Q: How does a nanobody grip a mostly helical surface where greasy side chains and bare glycines lie beside acidic and polar groups? The target is a gene transfer agent family protein from Alphaproteobacteria.

Target sequence: MLLGDIIAHLDDEAVAAEALVQLDDLVLLGRVRDASSQAGVAPGAFAARAVRLFSDGAADEDWITMLGIMGQSAEPGLACLRRMVEFALRPPERSQTCEHGH

Starting nanobody: EVQLVESGGGLVQAGGSLRLFCAASGFTLDSHTDAWLRQAPGKRREWVATIAWKGMIFYADSVKDRFTISRDNAKNTVSLQMNSLKPEDTAIYFCARLQEIEDDGEEEYETYWGQGTQVTVSS

Predicted starting complex, target first:
């Protein structure tokens, strides 16, 4: 399985929006709706952007964890999206490794 | 004491092959995901290949069709067969193991790292 094919499919806003709904996680969906509203974008656009943010900025452990979870999932693409969206939703005051040089 | 030890690195000409090994010891859990990563001089470490607990395998696009990850759970070893090697494959190769550390409804994970083995591909 090629990870790049999964990422390329999720980069499409309509595909990402469909996948968000298919996750069936109301808490996560609410968090995405709130974050996307604050950023002035649709939830699918937020999710597609989350894929790019993960690809550009995730640490080695984030990659290994996501792939391990995907390898145990009946729907690896949905597991991938969930992890990438959760990465994009990290609270600013808890992103010390990204902002404060830790 | 838990430990991962890589071996099999060396100098090889472009187009050649190498097989890396990662020996795991001291781990008591059966559920683990194993990965290879590499770090070229002056670059960030990058993911190469993963073999998940139930055997699903993923590759980075840059090594597709050239590298093969495999695992022997009886020997507690992970291997990376590297074929059609290119100078850009030159790097320190690390094995890593992910284990779930609590299984009480919270998914918490711990990653363990080896020390690395040098692979040098000459043109």
């Amino acid at each position: 399985m090629l990870l790049g094919d999964i990422i390329a499919h999720l980069d499409d806003e309509a595909v990402a929006a469909e996948a968000l709904v298919q996750l069936d996680d109301l808490v996560l969906l609410g968090r995405v709706r709130d974050a996307s509203s604050q950023a002035g974008v649709a939830p699918g656009a937020f999710a597609a952007r989350a894929v790019r943010l993960f690809s550009d900025g995730a640490a080695d452990e984030d990659w290994i964890t996501m792939l391990g979870i995907m390898g145990q999932s009946a729907e690896p693409g949905l597991a991938c999206l969930r992890r990438m969206v959760e990465f994009a939703l990290r609270p600013p005051e808890r992103s010390q490794t990204c902002e404060h040089g830790h | 004491e838990v430990q991962l030890v890589e071996s099999g690195g060396g100098l090889v000409q472009a187009g050649g092959s190498l097989r890396l090994f990662c020996a795991a010891s001291g781990f008591t859990l059966d559920s683990h995901t194993d990965a290879w990563l590499r770090q070229a001089p002056g670059k960030r470490r990058e993911w190469v290949a993963t073999i998940a607990w139930k055997g699903m395998i993923f590759y980075a696009d840059s090594v597709k069709d050239r590298f093969t990850i495999s695992r022997d759970n009886a020997k507690n070893t992970v291997s990376l067969q590297m074929n059609s090697l290119k100078p850009e494959d030159t790097a320190i190769y690390f094995c890593a193991r992910l284990q779930e550390i609590e299984d009480d409804g919270e998914e918490e994970y711990e990653t363990y790292w080896g020390q690395g083995t040098q692979v040098t591909v000459s043109s």

A: It has to cover the nonpolar patches while giving partners to any polar groups it buries. All structures and outcomes here are computed rather than measured. Numbering runs sequentially along each chain, not by an antibody scheme.

Q: The opening round changes the binder's isoleucine 57 to tryptophan in CDR2 and tyrosine 109 to isoleucine in CDR3. What is the verdict?

A: Detrimental, by prediction. Ile57 only grazes the target's Met1, while Tyr109 rests on its Thr65 and Ile69. The variant has no reliable pose, and neither change can be blamed alone.

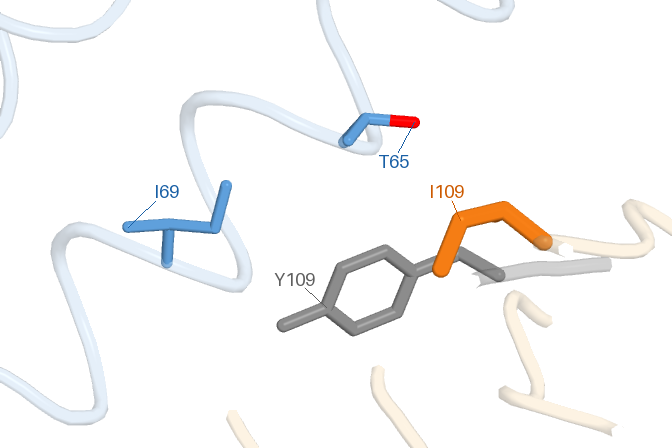
Tyrosine 109 to isoleucine beside target Thr65 and Ile69, with the old side chain gray, the new one orange and target residues blue. Throughout, dashed lines are the polar contacts of just the one model drawn; some don't hold up in repeat predictions, and the text doesn't count them.

Q: I need a binder at least as good as the running best. Does alanine 52 to aspartate, in CDR2, clear that bar?

A: No, it is predicted to fall far short. Ala52 lies against the target's Gly71, and the variant cannot be placed with confidence. A glycine allows a close approach, which probably leaves little room or water for a carboxylate.

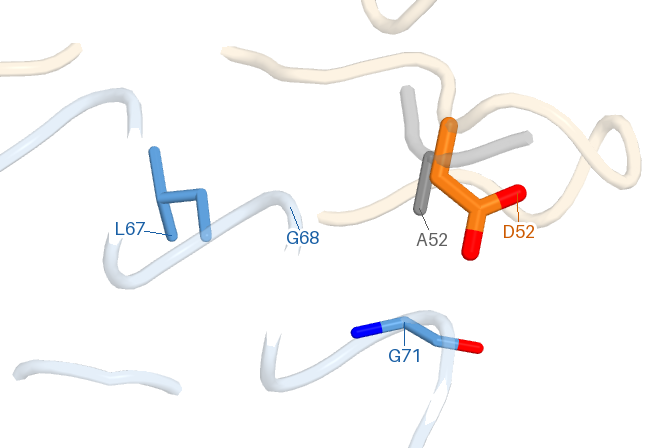
Alanine 52 to aspartate, with target Leu67, Gly68 and Gly71.

Q: Is complex formation favoured or disfavoured by threonine 111 to tyrosine, in CDR3?

A: Favoured in the model, and this becomes the running best. Both residues touch the target's Glu61, but tyrosine also hydrogen bonds to its Thr65, plausibly through longer reach. Binder Tyr59 and Asp61 gain hydrogen bonds to the backbones of target Met1 and Gly4 respectively, while binder Leu98 loses touch with Thr65.

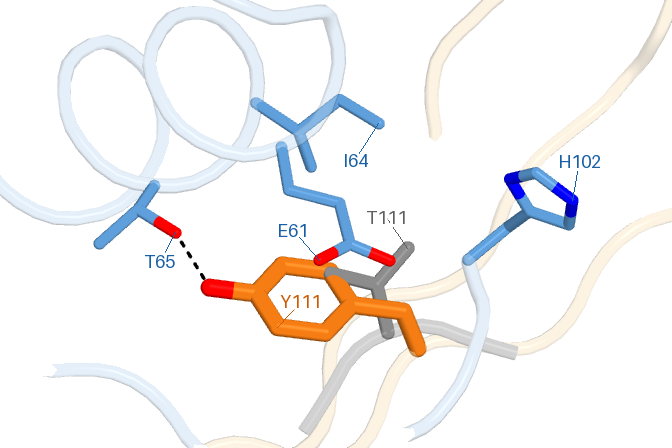
Threonine 111 to tyrosine, with target Glu61, Ile64 and Thr65.

Q: Suppose tryptophan 53 goes to serine, in CDR2. Is binding predicted to drop?

A: No, it is predicted to stay about level. Either residue only brushes the target's Gln72, so the ring seems to add little in this design. The running best keeps Trp53.

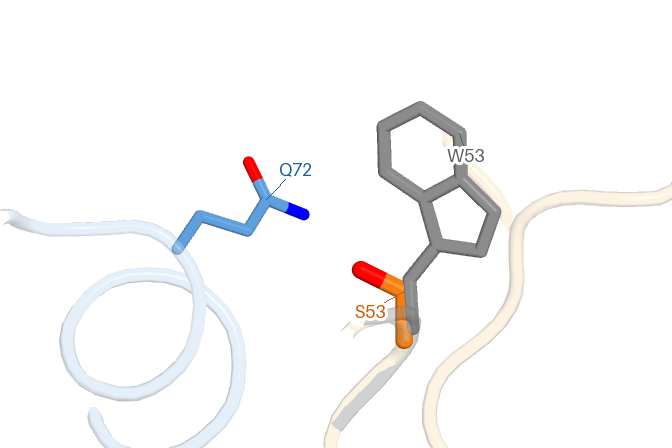
Tryptophan 53 to serine, with target Gln72.

Q: What is the verdict on leucine 98 to valine, in CDR3?

A: Predicted to be detrimental. Both meet the target's Ile64, but the shorter valine may shift the fit. Binder Ala35 and Trp113 gain contact with target Ile64 and Glu61 respectively. Against that, binder Arg45 stops packing against target Asp60, Met56 leaves target Pro76, and Ile57 loses a backbone hydrogen bond to target Met1.

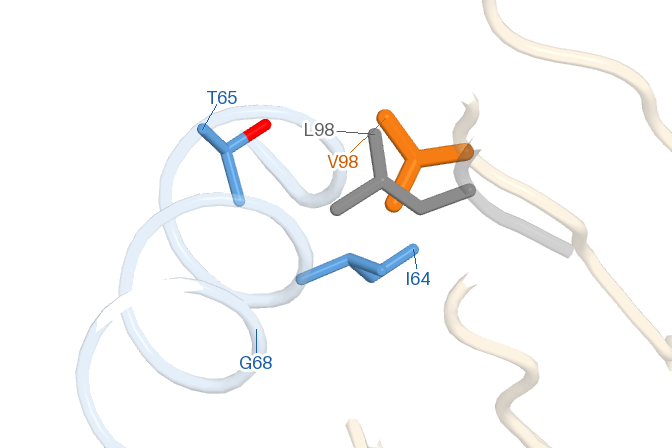
Leucine 98 to valine, with target Ile64, Thr65 and Gly68.

Q: Does isoleucine 57 to leucine at least match the running best?

A: No, its predicted binding falls short. Leucine hardly reaches the target's Met1, and the backbone hydrogen bonds to Met1 from binder positions 57 and 59 disappear. Isoleucine branches near the backbone, which may help hold this strand in shape for pairing.

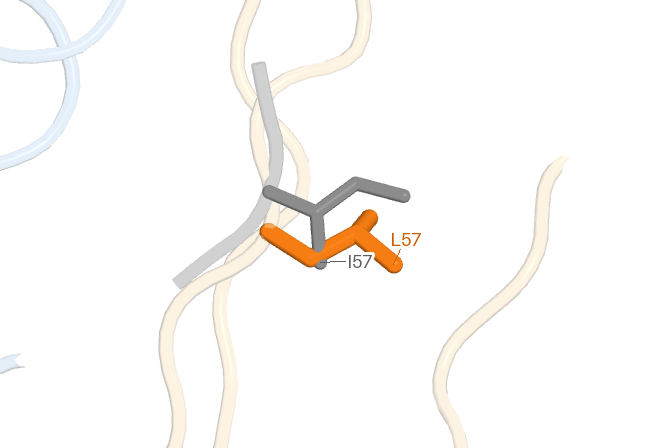
Isoleucine 57 to leucine, with no target residue near enough to draw.

Q: Does tyrosine 111 to proline favour or disfavour the complex?

A: It strongly disfavours it in the prediction, and no trustworthy pose emerges. Proline cannot reproduce tyrosine's reach across target Glu61 to Thr65, and it may also distort the loop.

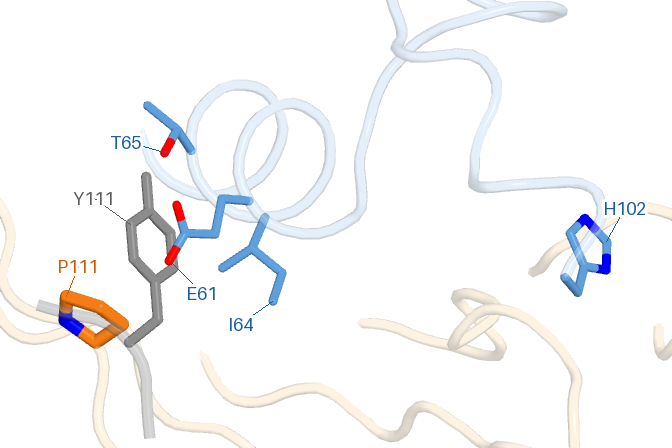
Tyrosine 111 to proline, with target Glu61, Ile64 and Thr65.

Q: With tyrosine 111 to alanine instead, is binding expected to drop?

A: Yes, a steep drop is predicted, again without a dependable pose. Alanine is easy on the backbone, so losing the ring against target Glu61 and the hydroxyl bonded to Thr65 is the likelier cause.

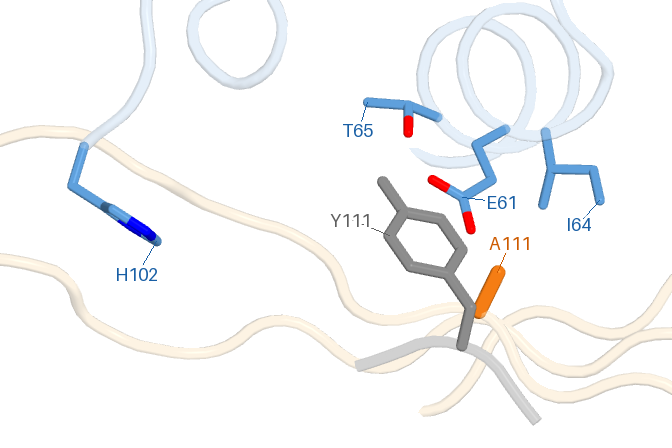
Tyrosine 111 to alanine, with target Glu61, Ile64 and Thr65.

Q: And the verdict on phenylalanine 58 to serine, in CDR2?

A: Highly detrimental, as computed. Phe58 nestles among the target's Met1, Leu67, Met70, Gly71 and Pro76. The variant has no convincing placement, presumably because a small polar group cannot fill that nonpolar hollow.

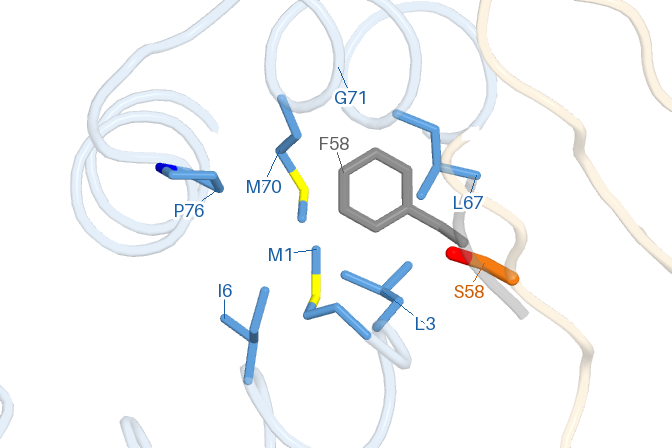
Phenylalanine 58 to serine, with target Met1, Leu67, Met70, Gly71 and Pro76.

Q: Take methionine 56 to lysine in CDR2 with glutamate 100 to glutamine in CDR3. Does the pair clear the bar?

A: Yes, it is predicted to surpass the running best, and both changes carry forward. Met56 touches target Gly71 and Pro76. Lysine keeps Gly71, trades Pro76 for Met1 and hydrogen bonds to the target's Ser73 backbone. Gln100 hydrogen bonds to target Gln72, which glutamate only skims, and binder Phe58 gains target Ile6. The more positive charge may also suit this acidic target, but the credit cannot be divided.

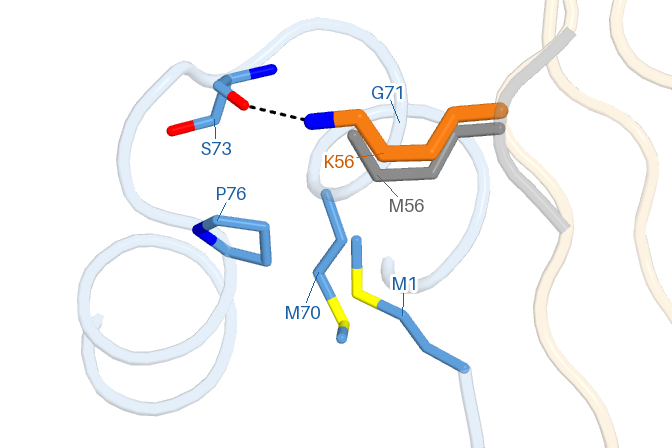
Methionine 56 to lysine, with target Met1, Gly71, Ser73 and Pro76.

Q: Is the complex now favoured or disfavoured by returning tyrosine 111 to threonine?

A: Heavily disfavoured, by prediction. Threonine keeps target Glu61 but gives up the packing against Ile64 and the hydrogen bond to Thr65. Binder Trp53 gains a hydrogen bond to target Gln72, yet binder Trp47, Ile57 and Phe58 lose their links to target Trp63, Met1 and Ile6 respectively. Tyrosine appears to steady the wider interface.

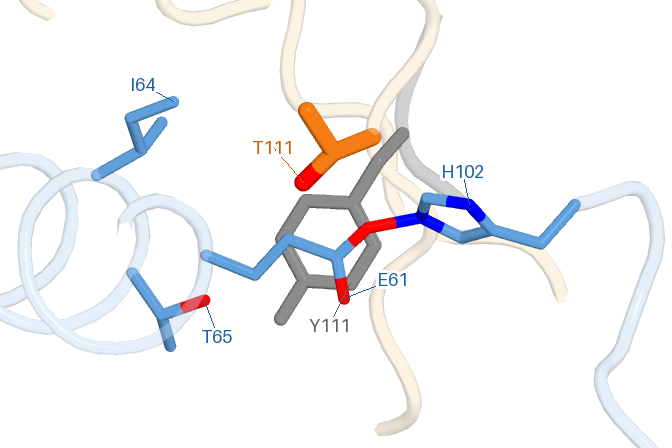
Tyrosine 111 to threonine, with target Glu61, Ile64 and Thr65.

Q: Assume threonine 50 to phenylalanine and isoleucine 57 to tryptophan, both in CDR2. Does predicted binding drop?

A: Yes, it is predicted to drop sharply. Position 50 still meets target Leu67, but Trp57 lacks the backbone bond to target Met1. Binder Leu37 loses target Ile64, and Phe58 loses target Ile6. Extra bulk at either position could be unseating the binder.

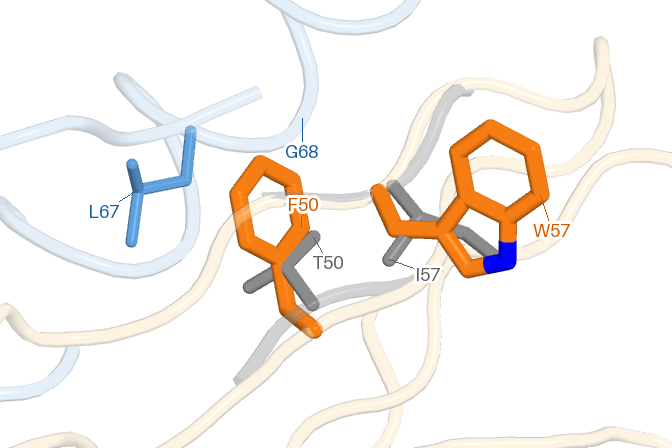
Threonine 50 to phenylalanine and isoleucine 57 to tryptophan, with target Leu67 and Gly68.

Q: What is the verdict on serine 31 to asparagine, in CDR1?

A: Detrimental in the model. Neither residue makes lasting contact with the target, so the contacts do not explain it.

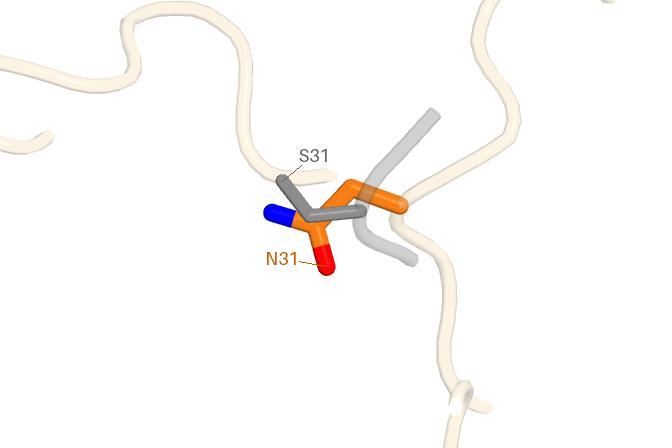
Serine 31 to asparagine, with no target residue near enough to draw.

Q: Does phenylalanine 58 to valine, with leucine 98 to phenylalanine, measure up to the running best?

A: No, it is predicted to fall far below, with no credible pose. Valine probably underfills the hollow around target Leu67 and Met70, and a ring replacing Leu98 may crowd target Ile64. This round cannot separate the effects.

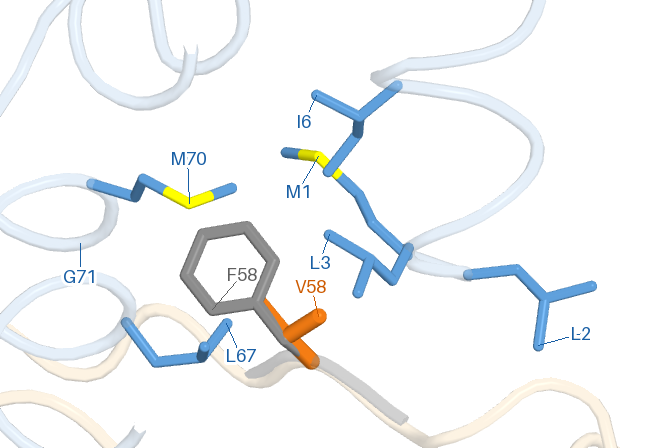
Phenylalanine 58 to valine, laid onto the earlier design's pose, with target Met1, Ile6, Leu67 and Met70.

Q: Is complex formation favoured by lysine 56 to glutamine together with tyrosine 111 to threonine?

A: It is computed to be strongly disfavoured. Gln56 retains only target Gly71, losing Met1 and the Ser73 bond, and Thr111 retains only target Glu61. Binder Trp47, Phe58 and Gln100 lose their links to target Trp63, Ile6 and Gln72 respectively. The threonine is very costly alone, so the glutamine's share is unclear.

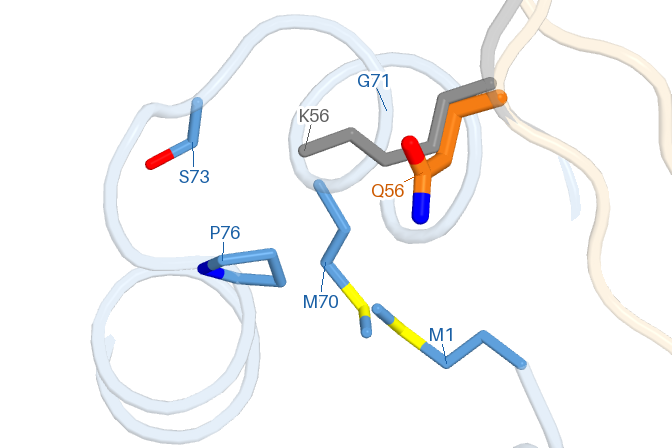
Lysine 56 to glutamine, with target Met1, Gly71 and Ser73.

Q: Suppose isoleucine 57 goes to valine and tyrosine 109 to aspartate. Is binding predicted to fall?

A: Yes, a large fall is predicted, and the pose becomes uncertain. In the running best, Ile57 pairs with the backbone of target Met1 and Tyr109 leans on target Thr65. Swapping a ring for a negative charge may suit this acidic target poorly, though valine could contribute too.

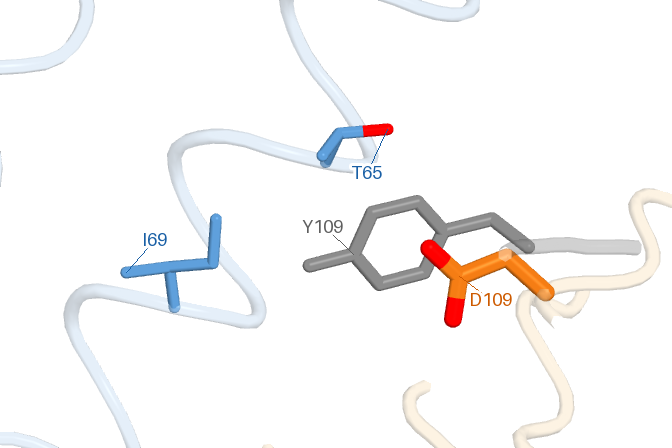
Tyrosine 109 to aspartate, laid onto the earlier design's pose, with target Thr65 and Ile69.

Q: What is the verdict on tryptophan 53 to serine in the present running best?

A: Highly detrimental in this prediction, although it is about neutral in the earlier design. Trp53 now rests against target Gln72. Serine hydrogen bonds to that residue, but binder Trp47, Ile57 and Phe58 lose their links to target Trp63, Met1 and Ile6 respectively. The ring seems to matter more once Lys56 and Gln100 are present.

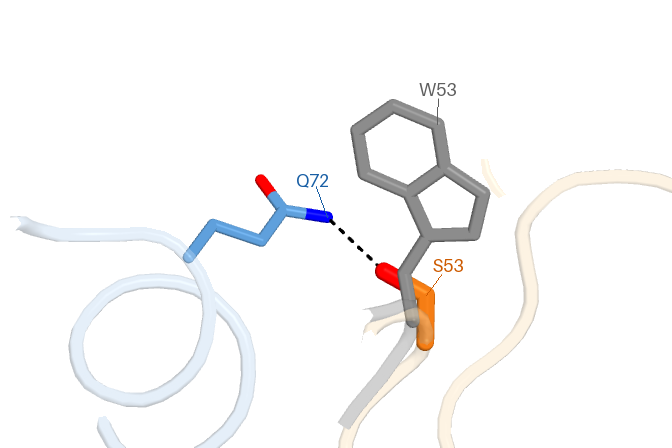
Tryptophan 53 to serine, with target Gln72.

Q: Which design comes out best overall?

A: The one carrying threonine 111 to tyrosine, methionine 56 to lysine and glutamate 100 to glutamine. It is predicted to bind far better than the start, with moderate confidence in the modelled interface.

Its sequence: EVQLVESGGGLVQAGGSLRLFCAASGFTLDSHTDAWLRQAPGKRREWVATIAWKGKIFYADSVKDRFTISRDNAKNTVSLQMNSLKPEDTAIYFCARLQQIEDDGEEEYEYYWGQGTQVTVSS

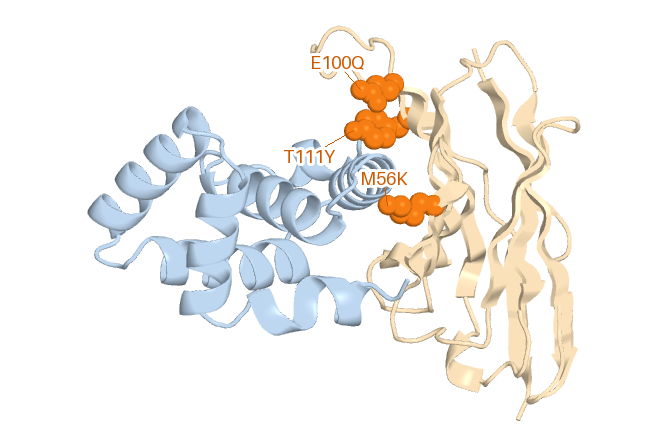
The whole final complex, with the target pale blue, the binder pale orange and side chains that differ from the start as orange spheres.

Q: So what does this target want from a binder?

A: The predictions favour aromatic anchors: Phe58 in the target's nonpolar hollow around Leu67 and Met70, and Tyr111 lying across its Glu61 and Ile64 with a hydrogen bond to Thr65. They favour isoleucine at binder position 57, where the backbone pairs with target Met1, and leucine at 98 against target Ile64. Lys56 and Gln100 are favoured as a pair, offering hydrogen bonds to target Ser73 and Gln72, and in their company the large Trp53 is worth keeping. The binder's framework adds Trp47, Trp113 and a salt bridge from Arg45 to target Asp60, though no round tests these.

The predictions disfavour shrinking either anchor, placing aspartate at binder position 52 opposite target Gly71, and, for unclear reasons, asparagine at 31. Replacing binder Tyr109 or enlarging Thr50 also looks risky, though that evidence comes only from paired changes.